Engineer: The target is an invasion associated locus B family protein from an Alphaproteobacteria bacterium: MIKPLIPIAFLLSLTPMAVAQEAPRLIGTFERWTAYSYAEKGVPACYAAAKPATSRGAPDKRGEIFLLVTHRPNQKTFDVVSFVAGYAFKKGEAAELTIGKDKFKLFTEAERAWAPDDKTDRAIAQAMVKAGEMVLRGTPAKGQAVIDTFSLKGFTRAYDAISKACKVKRS

The starting design is a 76-residue minibinder: MKSILEQIEELIKAAQGNLDDEPFREKFRELLKEARDSGTLTDEEKEVYFAGVYFLGSNEFKSIKEARKKYRERKQ

Backbone model:
């Protein structure tokens, strides 16, 4: 008498949330810009990052300095521009981002600067696609103005990469 | 004798995708600071270091909505 054993199907039913969560992965390096993605609750989040090419007026002890453009579809935020200054801004002082002929004011809090709304984020990203460099002027809590110049070489390709990875229609 | 970067990888795995957890983010910041202060990162290790630094910067977006709300309220 032959009795076949029913095979136990080991469907590792890891919860989609636990399995789908991923640490940042490099999508690509595009000259001065680097593109990444990670996952939050199974949904991609994507960002492009660069450090300044040159700086002037920098404080003696400065933390890490970079600017990000971030898509977080799970949060319904797109094109979010953020600057990490590596110094504390003077309270009440906006930072100013100059891209070609356009000037954008960024509000500041502690060591960070952001655009005041989503419309400004989009306008900044659109200006960045069209330019070769941008200049960020900030006022530290102590000391003189700090001027950071970013190269935009490779930004359009990094921005296309993060927009594709996060399934965002560029406009 | 685990490298700082191996510790970062283990921390990310242990979080199991819960990257918004403040104790995780605090530990992650500490490890990145230790890596920076070491002064001995290879080019490959610097790539992992900056990926981590940029990730922390990008993941701060949960506070951006609050920061914009406060800013708009001040500018009324």
């Amino acid at each position: 008498m032959i009795k076949p054993l029913i095979p136990i199907a080991f469907l590792l039913s890891l919860t989609p949330m636990a399995v789908a969560q991923e640490a940042p992965r490099l999508i690509g390096t595009f000259e001065r810009w680097t593109a990444y993605s990670y996952a939050e609750k199974g949904v991609p989040a994507c960002y492009a990052a660069a450090k300044p090419a040159t700086s002037r007026g920098a404080p003696d002890k400065r933390g890490e300095i970079f600017l990000l453009v971030t898509h977080r579809p799970n949060q319904k935020t797109f094109d979010v521009v953020s600057f990490v200054a590596g110094y504390a801004f003077k309270k009440g002082e906006a930072a100013e981002l100059t891209i070609g002929k356009d000037k954008f004011k960024l509000f500041t809090e502690a060591e960070r600067a952001w655009a005041p709304d989503d419309k400004t984020d989009r306008a900044i990203a659109q200006a960045m696609v069209k330019a070769g460099e941008m200049v960020l002027r900030g006022t530290p809590a102590k000391g003189q103005a700090v001027i950071d110049t970013f190269s935009l070489k490779g930004f359009t390709r990094a921005y296309d990469a993060i927009s594709k990875a996060c399934k965002v229609k560029r406009s | 004798m685990k490298s700082i970067l191996e510790q970062i990888e283990e921390l990310i795995k242990a979080a199991q995708g819960n990257l918004d957890d403040e104790p995780f983010r605090e530990k992650f910041r500490e490890l990145l600071k230790e890596a920076r202060d070491s002064g001995t990162l290879t080019d490959e290790e610097k790539e992992v270091y900056f990926a981590g630094v940029y990730f922390l910067g990008s993941n701060e977006f949960k506070s951006i909505k609050e920061a914009r709300k406060k800013y708009r309220e001040r500018k009324q």

How does it sit?

Analyst: All structures and changes in binding here are computed, not measured. Binder helix 3 lies across the target's strands, with V53, Y54 and F55 on a patch that includes target Y36, Y38, Y47 and F66. Binder R36 and Y49 hold target E64. Helix 4 covers target F107 and W114, and its R68 pairs with target D118 and D121. The best design so far serves as each mutant's baseline.

Engineer: What does Y49F+A67G do? Binder Y49 hydrogen-bonds to target E64, and A67 grazes target F107.

Analyst: The calculation strongly disfavors it and finds no reliable pose. Phenylalanine lacks the hydroxyl for that bond, and glycine may loosen helix 4, so either swap could be responsible.

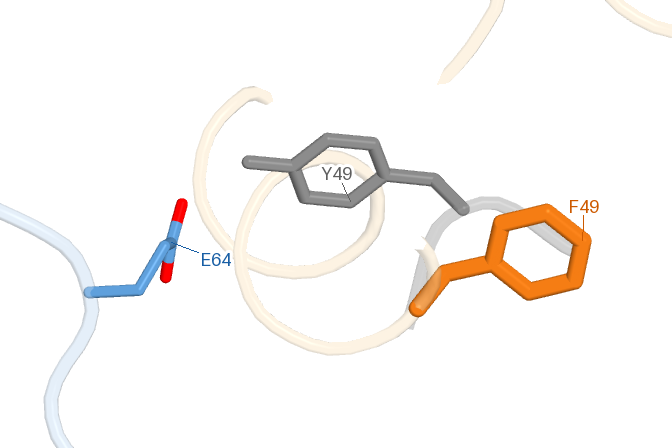
Y49F laid onto the earlier pose near target E64, with the old side chain gray, the new one orange and the target blue. Throughout, dashed lines are the polar contacts of just the one model drawn; the discussion ignores those that don't recur across predictions.

Engineer: And Q16F+V53A+Y54M+F55V? Binder Q16 skims target A18 and Q21, while the other three cover the aromatic patch and target P24, A49 and E64.

Analyst: This is a far poorer predicted binder, with no dependable placement. Trimming three neighboring side chains, two of them rings, probably removes too much nonpolar surface, though Q16F may contribute.

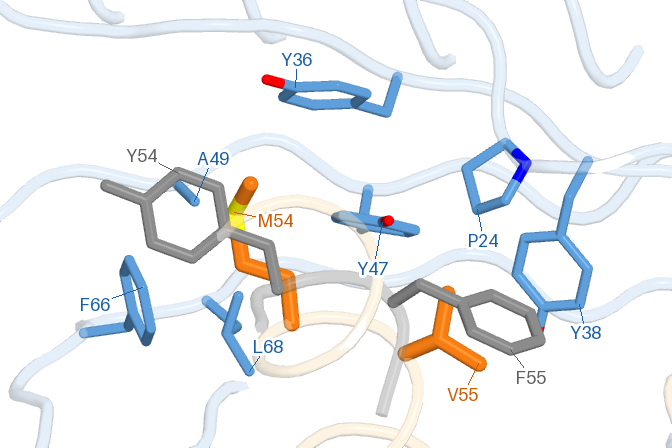
Y54M+F55V among target P24, Y36, Y38, Y47 and F66.

Engineer: How about G17H+F55I+N59V+K65T? Binder F55 rests on target P24 and Y38, and N59 hydrogen-bonds to that tyrosine. G17 and K65 brush target Q21 and Q75, respectively.

Analyst: The mutant is disfavored. I55 keeps the old partners, H17 reaches target A20, and V59 lies against target Y38 while binder S58 takes over the hydrogen bond. These contacts don't explain the decline.

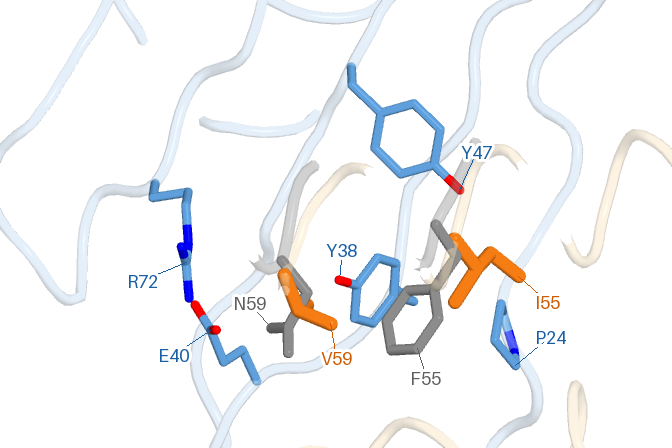
F55I+N59V beside target P24, Y38 and Y47.

Engineer: Binder F61 only just reaches target R72, and Y71 leans on target F107. What happens with F61I+Y71G?

Analyst: That gives a poorer predicted binder. I61 meets target R72, Q75 and T77, but G71 has no lasting contact, and binder A51 leaves target Y36. Replacing the ring against target F107 with a flexible glycine may outweigh the gains.

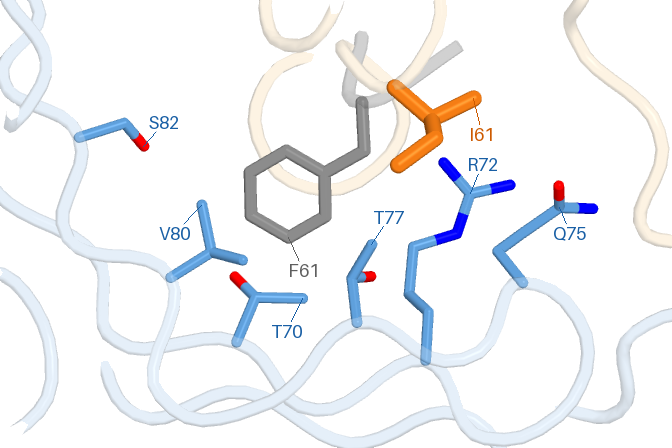
F61I near target R72, Q75 and T77.

Engineer: What about Y49K+I64A, which changes the binder's partners for target E64 and W114?

Analyst: The calculation disfavors it. The binder shifts, putting K49 by target P24 and Y36, and A64 on target V80. Binder E47 gains a salt bridge to target K51, but V53 comes off target E64 and F66. One or both original residues probably help align the helices.

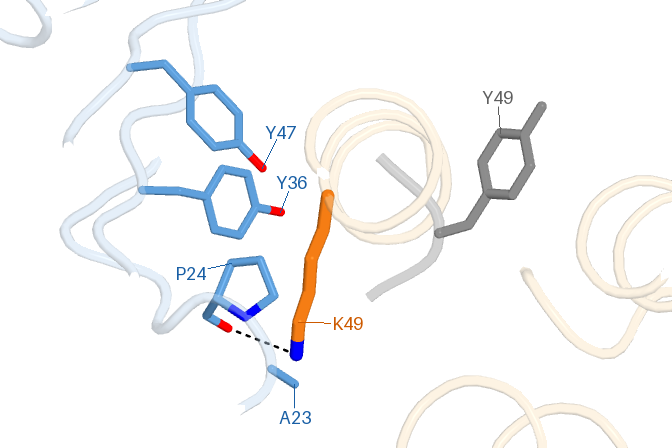
Y49K near target P24, Y36 and Y47, with the old binder laid onto the new pose.

Engineer: And Y54L+G57D? Binder Y54 nestles among target Y36, Y47, A49 and F66, while G57 lightly touches target F66, L68 and R112.

Analyst: It is a poorer predicted binder. D57 forms a salt bridge with target R112, but L54 trades target Y36 for L68, and hydrogen bonds to target Y38 and Y47 disappear. Leucine may be too small to span this aromatic surface.

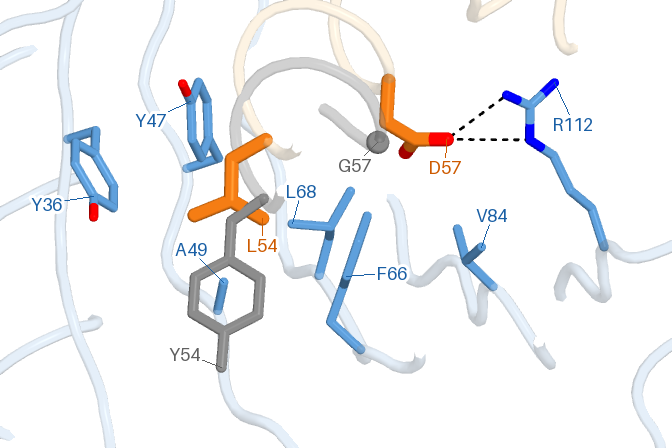
Y54L+G57D with target Y36, Y47, F66, L68 and R112.

Engineer: How does K13E+N59M fare? Binder K13 has no regular partner, and N59 hydrogen-bonds to target Y38.

Analyst: The calculation favors it, so it becomes the baseline. M59 gives up that bond and makes a backbone hydrogen bond with target R72. E13 stays free, and binder F55 loses its backbone bond to target Y47. The new link may help, as might the altered charge, but neither swap is isolated.

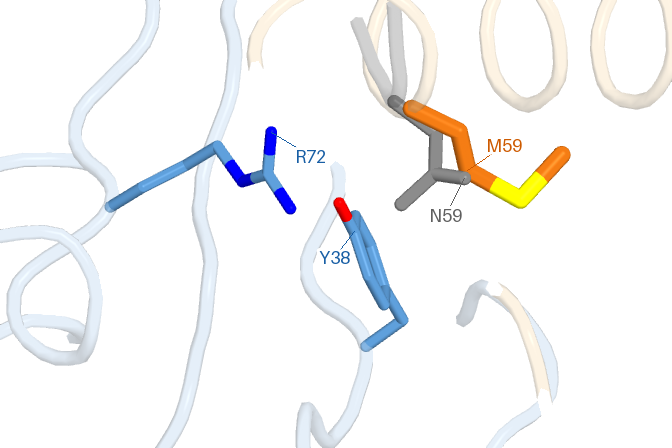
N59M beside target Y38 and R72.

Engineer: From there, what about Y49F+A51M+F55Y+E60I? Binder Y49 bonds to target E64, A51 touches target Y36, F55 covers target P24 and Y38, and E60 pairs with target R112.

Analyst: It is heavily disfavored, and no trustworthy pose emerges. Removing both a hydrogen-bonding hydroxyl and a paired charge is a plausible cause. Both mutants with Y49F lack a clear pose, which casts suspicion on that swap without isolating it.

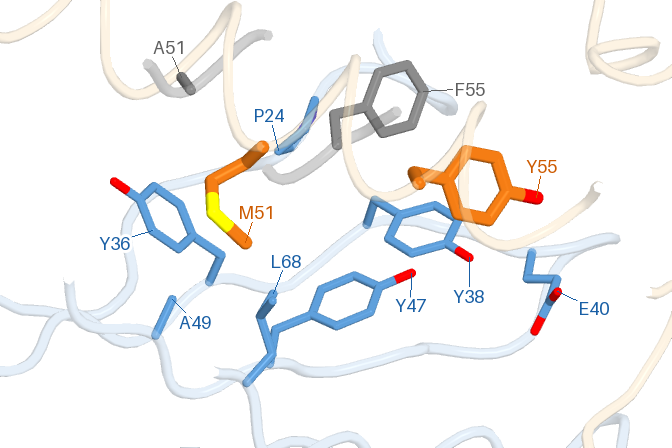
F55Y+A51M near target P24, Y36 and Y38.

Engineer: And F55Y+F61Q? Binder F55 sits on target P24 and Y38, and F61 now lies against target T70, R72, V80 and S82.

Analyst: Predicted binding is essentially unchanged, and the baseline stays. Y55 keeps the same partners, while Q61 hydrogen-bonds to target T70 and R72. Elsewhere, binder Y54 gains target L68 and K65 loses its bond to target Q75. Both swaps seem tolerated, though their effects could cancel.

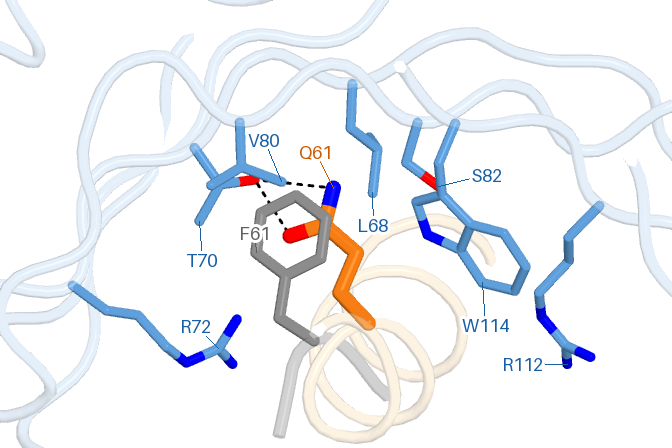
F61Q among target T70, R72 and S82.

Engineer: What of F55I+Y71F? Binder F55 has those same neighbors, and Y71 rests on target F107 and P116.

Analyst: The result is a much poorer predicted binder that cannot be placed with confidence. Earlier mutants with F55I or Y71G are disfavored too, yet keep a pose. The original rings may fit best, but the size of this drop is unexplained.

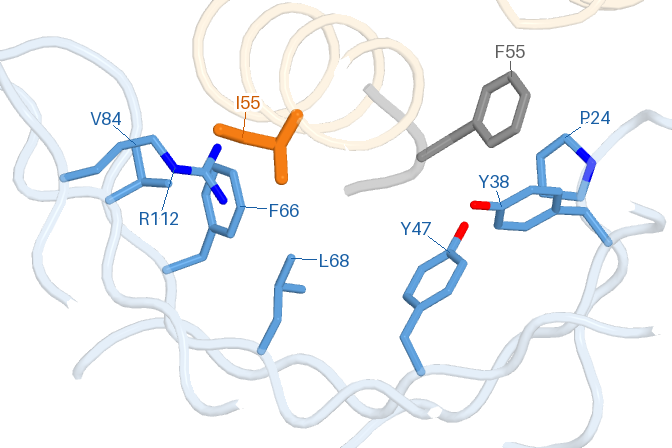
F55I laid onto the earlier pose near target P24, Y38 and Y47.

Engineer: How about L19F+Y54A+G57F+F61Y? Binder L19 touches target Y38, Y54 fills the aromatic patch, G57 has a backbone bond to target R112, and F61 lies by target T70 and R72.

Analyst: This mutant is disfavored. F19 keeps target Y38, F57 meets target V84 and R112, and Y61 lies along target R72, Q75 and T77. A54 retains only target Y47, and several polar links from helix 4 vanish. Rings added elsewhere apparently don't make up for the one lost at 54.

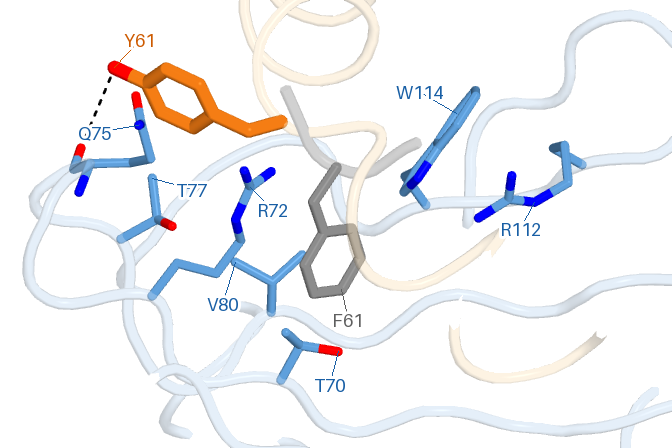
F61Y beside target T70, R72, Q75 and T77.

Engineer: Binder Q16 has no persistent contact here, and S58 touches target Y47. What does Q16P+S58V do?

Analyst: It makes a better predicted binder, and both swaps carry forward. P16 settles against target E22 and A23. V58 contacts target Y38 and Y47 and makes a backbone bond with target R72, while binder F55 gains packing against target Y47. Valine plausibly suits those tyrosine rings better than polar serine, though proline may share the credit.

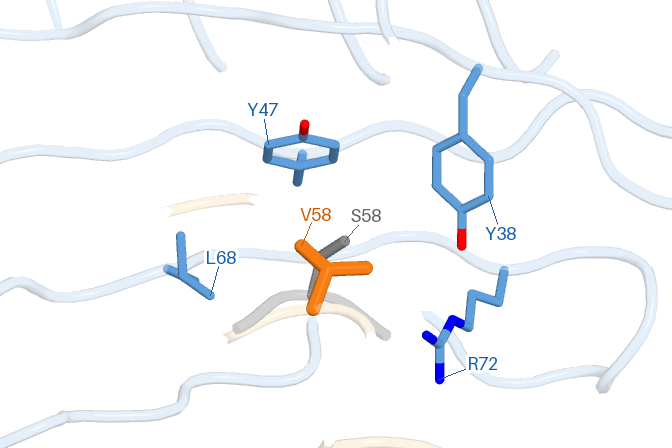
S58V with target Y38, Y47 and R72.

Engineer: And E30S+A51E+F61S+A67I? Binder E30 has no stable partner, A51 touches target Y36, F61 now leans on target W114, and A67 meets target F107 and W114.

Analyst: The calculation favors the set, making it the baseline. S30 remains free, E51 and I67 keep the old partners, and S61 makes a backbone bond with target R72. Binder K65 also engages target Q75 and T77. Isoleucine may fill the space beside the two rings more fully, and serine may let the target loop approach, but their contributions can't be separated.

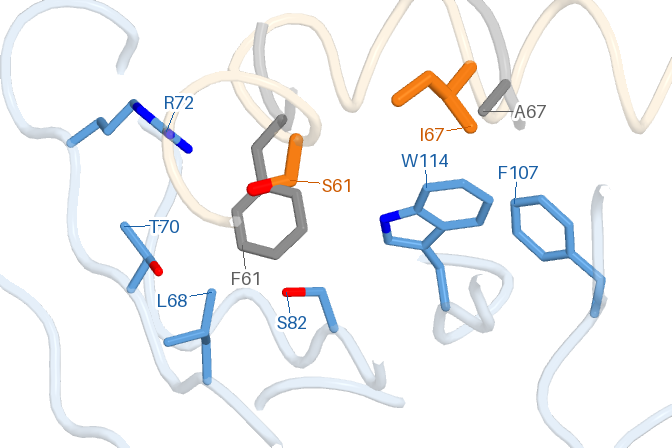
F61S+A67I near target R72, F107 and W114.

Engineer: What happens with F50R+E60I? Binder F50 lies on target K51 and E64, and E60 forms a salt bridge with target R112.

Analyst: That is a poorer predicted binder. R50 merely brushes target T34 and K51, perhaps repelled by the lysine. I60 still touches target R112 but cannot pair with its charge, and binder R36 loses its packing against target E64. Either swap could account for the drop.

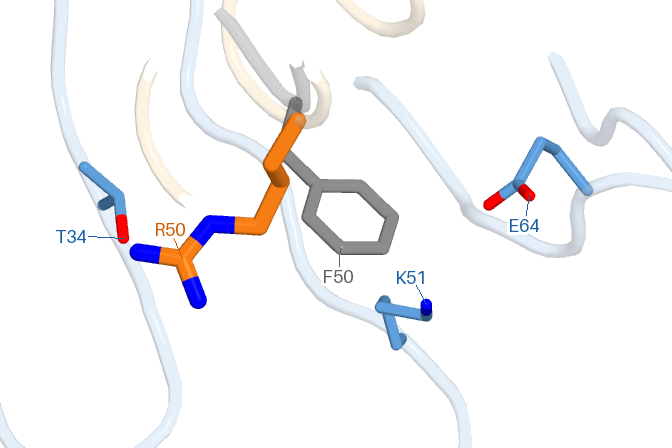
F50R beside target T34, K51 and E64.

Engineer: How about L19N+F50D+I67V+R68Y? Binder L19 touches target E40, F50 covers target K51 and E64, and I67 meets target F107 and W114. R68 pairs with target D121 and bonds to the backbone of target A115 and D117.

Analyst: It is strongly disfavored, leaving no convincing pose. Tyrosine cannot reproduce arginine's charged network, and D50 would put an acid near target E64. Both are likely costs, although the other swaps may add to them.

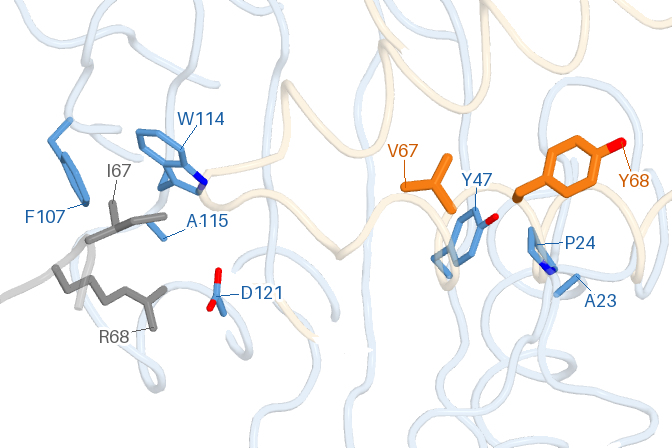
R68Y+I67V laid onto the earlier pose, with target F107, W114, A115 and D121.

Engineer: And K62A+K75F? Binder K62 grazes target E40, R72 and Q75, while K75 has no consistent contact.

Analyst: This pair is favored by the calculation and joins the baseline. A62 makes a backbone bond with target R72 as binder V58 loses its own, and S61 gains a hydrogen bond to target W114. F75 finds no steady partner. Removing a positive charge near target R72 may ease repulsion, though an indirect effect of K75F remains possible.

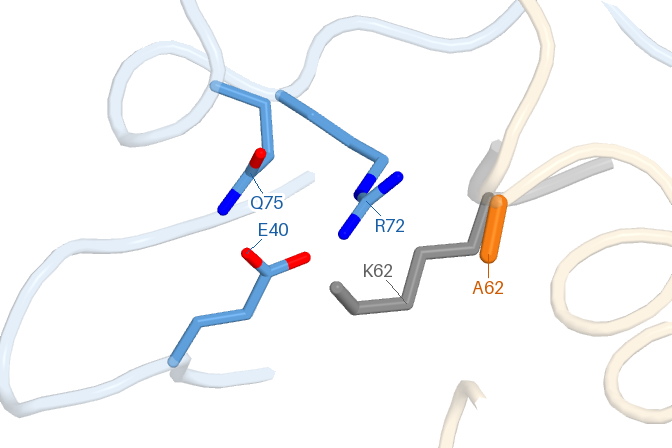
K62A near target E40, R72 and Q75.

Engineer: Which design comes out best overall?

Analyst: That baseline, a far better predicted binder than the start, with a confidently modelled interface. It carries K13E+Q16P+E30S+A51E+S58V+N59M+F61S+K62A+A67I+K75F.

Its sequence is: MKSILEQIEELIEAAPGNLDDEPFREKFRSLLKEARDSGTLTDEEKEVYFEGVYFLGVMESASIKEIRKKYRERFQ

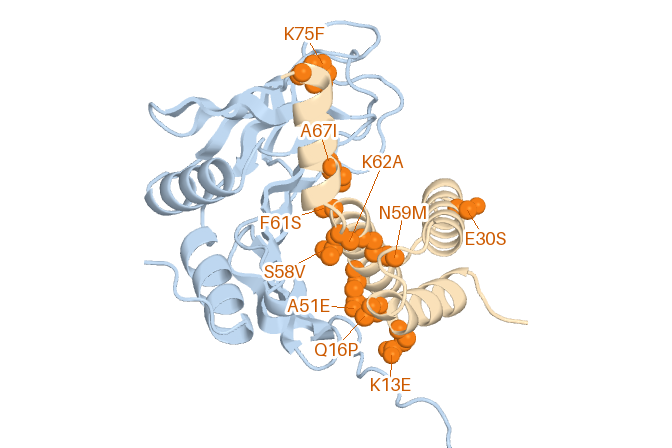
The final complex, with the target pale blue, the binder pale orange and side chains that differ from the start as orange spheres.

Engineer: So what does this target want from a binder?

Analyst: The swaps come in groups, so individual preferences are inferences. The predictions favor a nonpolar face on helix 3: aromatic rings at 54 and 55, flanked by valines at 53 and 58, over target Y36, Y38, Y47 and F66. Binder F50 and P16 extend that surface, while I64, I67 and Y71 cover the region of target F107 and W114.

Around these patches, they favor matched polar partners: binder R36 and the Y49 hydroxyl for target E64, an acid at 60 for target R112, and arginine at 68 for target D121 and the nearby backbone. Small residues at binder 61 and 62 appear to suit the surroundings of target R72.

They argue against shrinking the central rings, putting glycine in helix 4, placing a charge at 49 or 50, or stripping out those polar partners.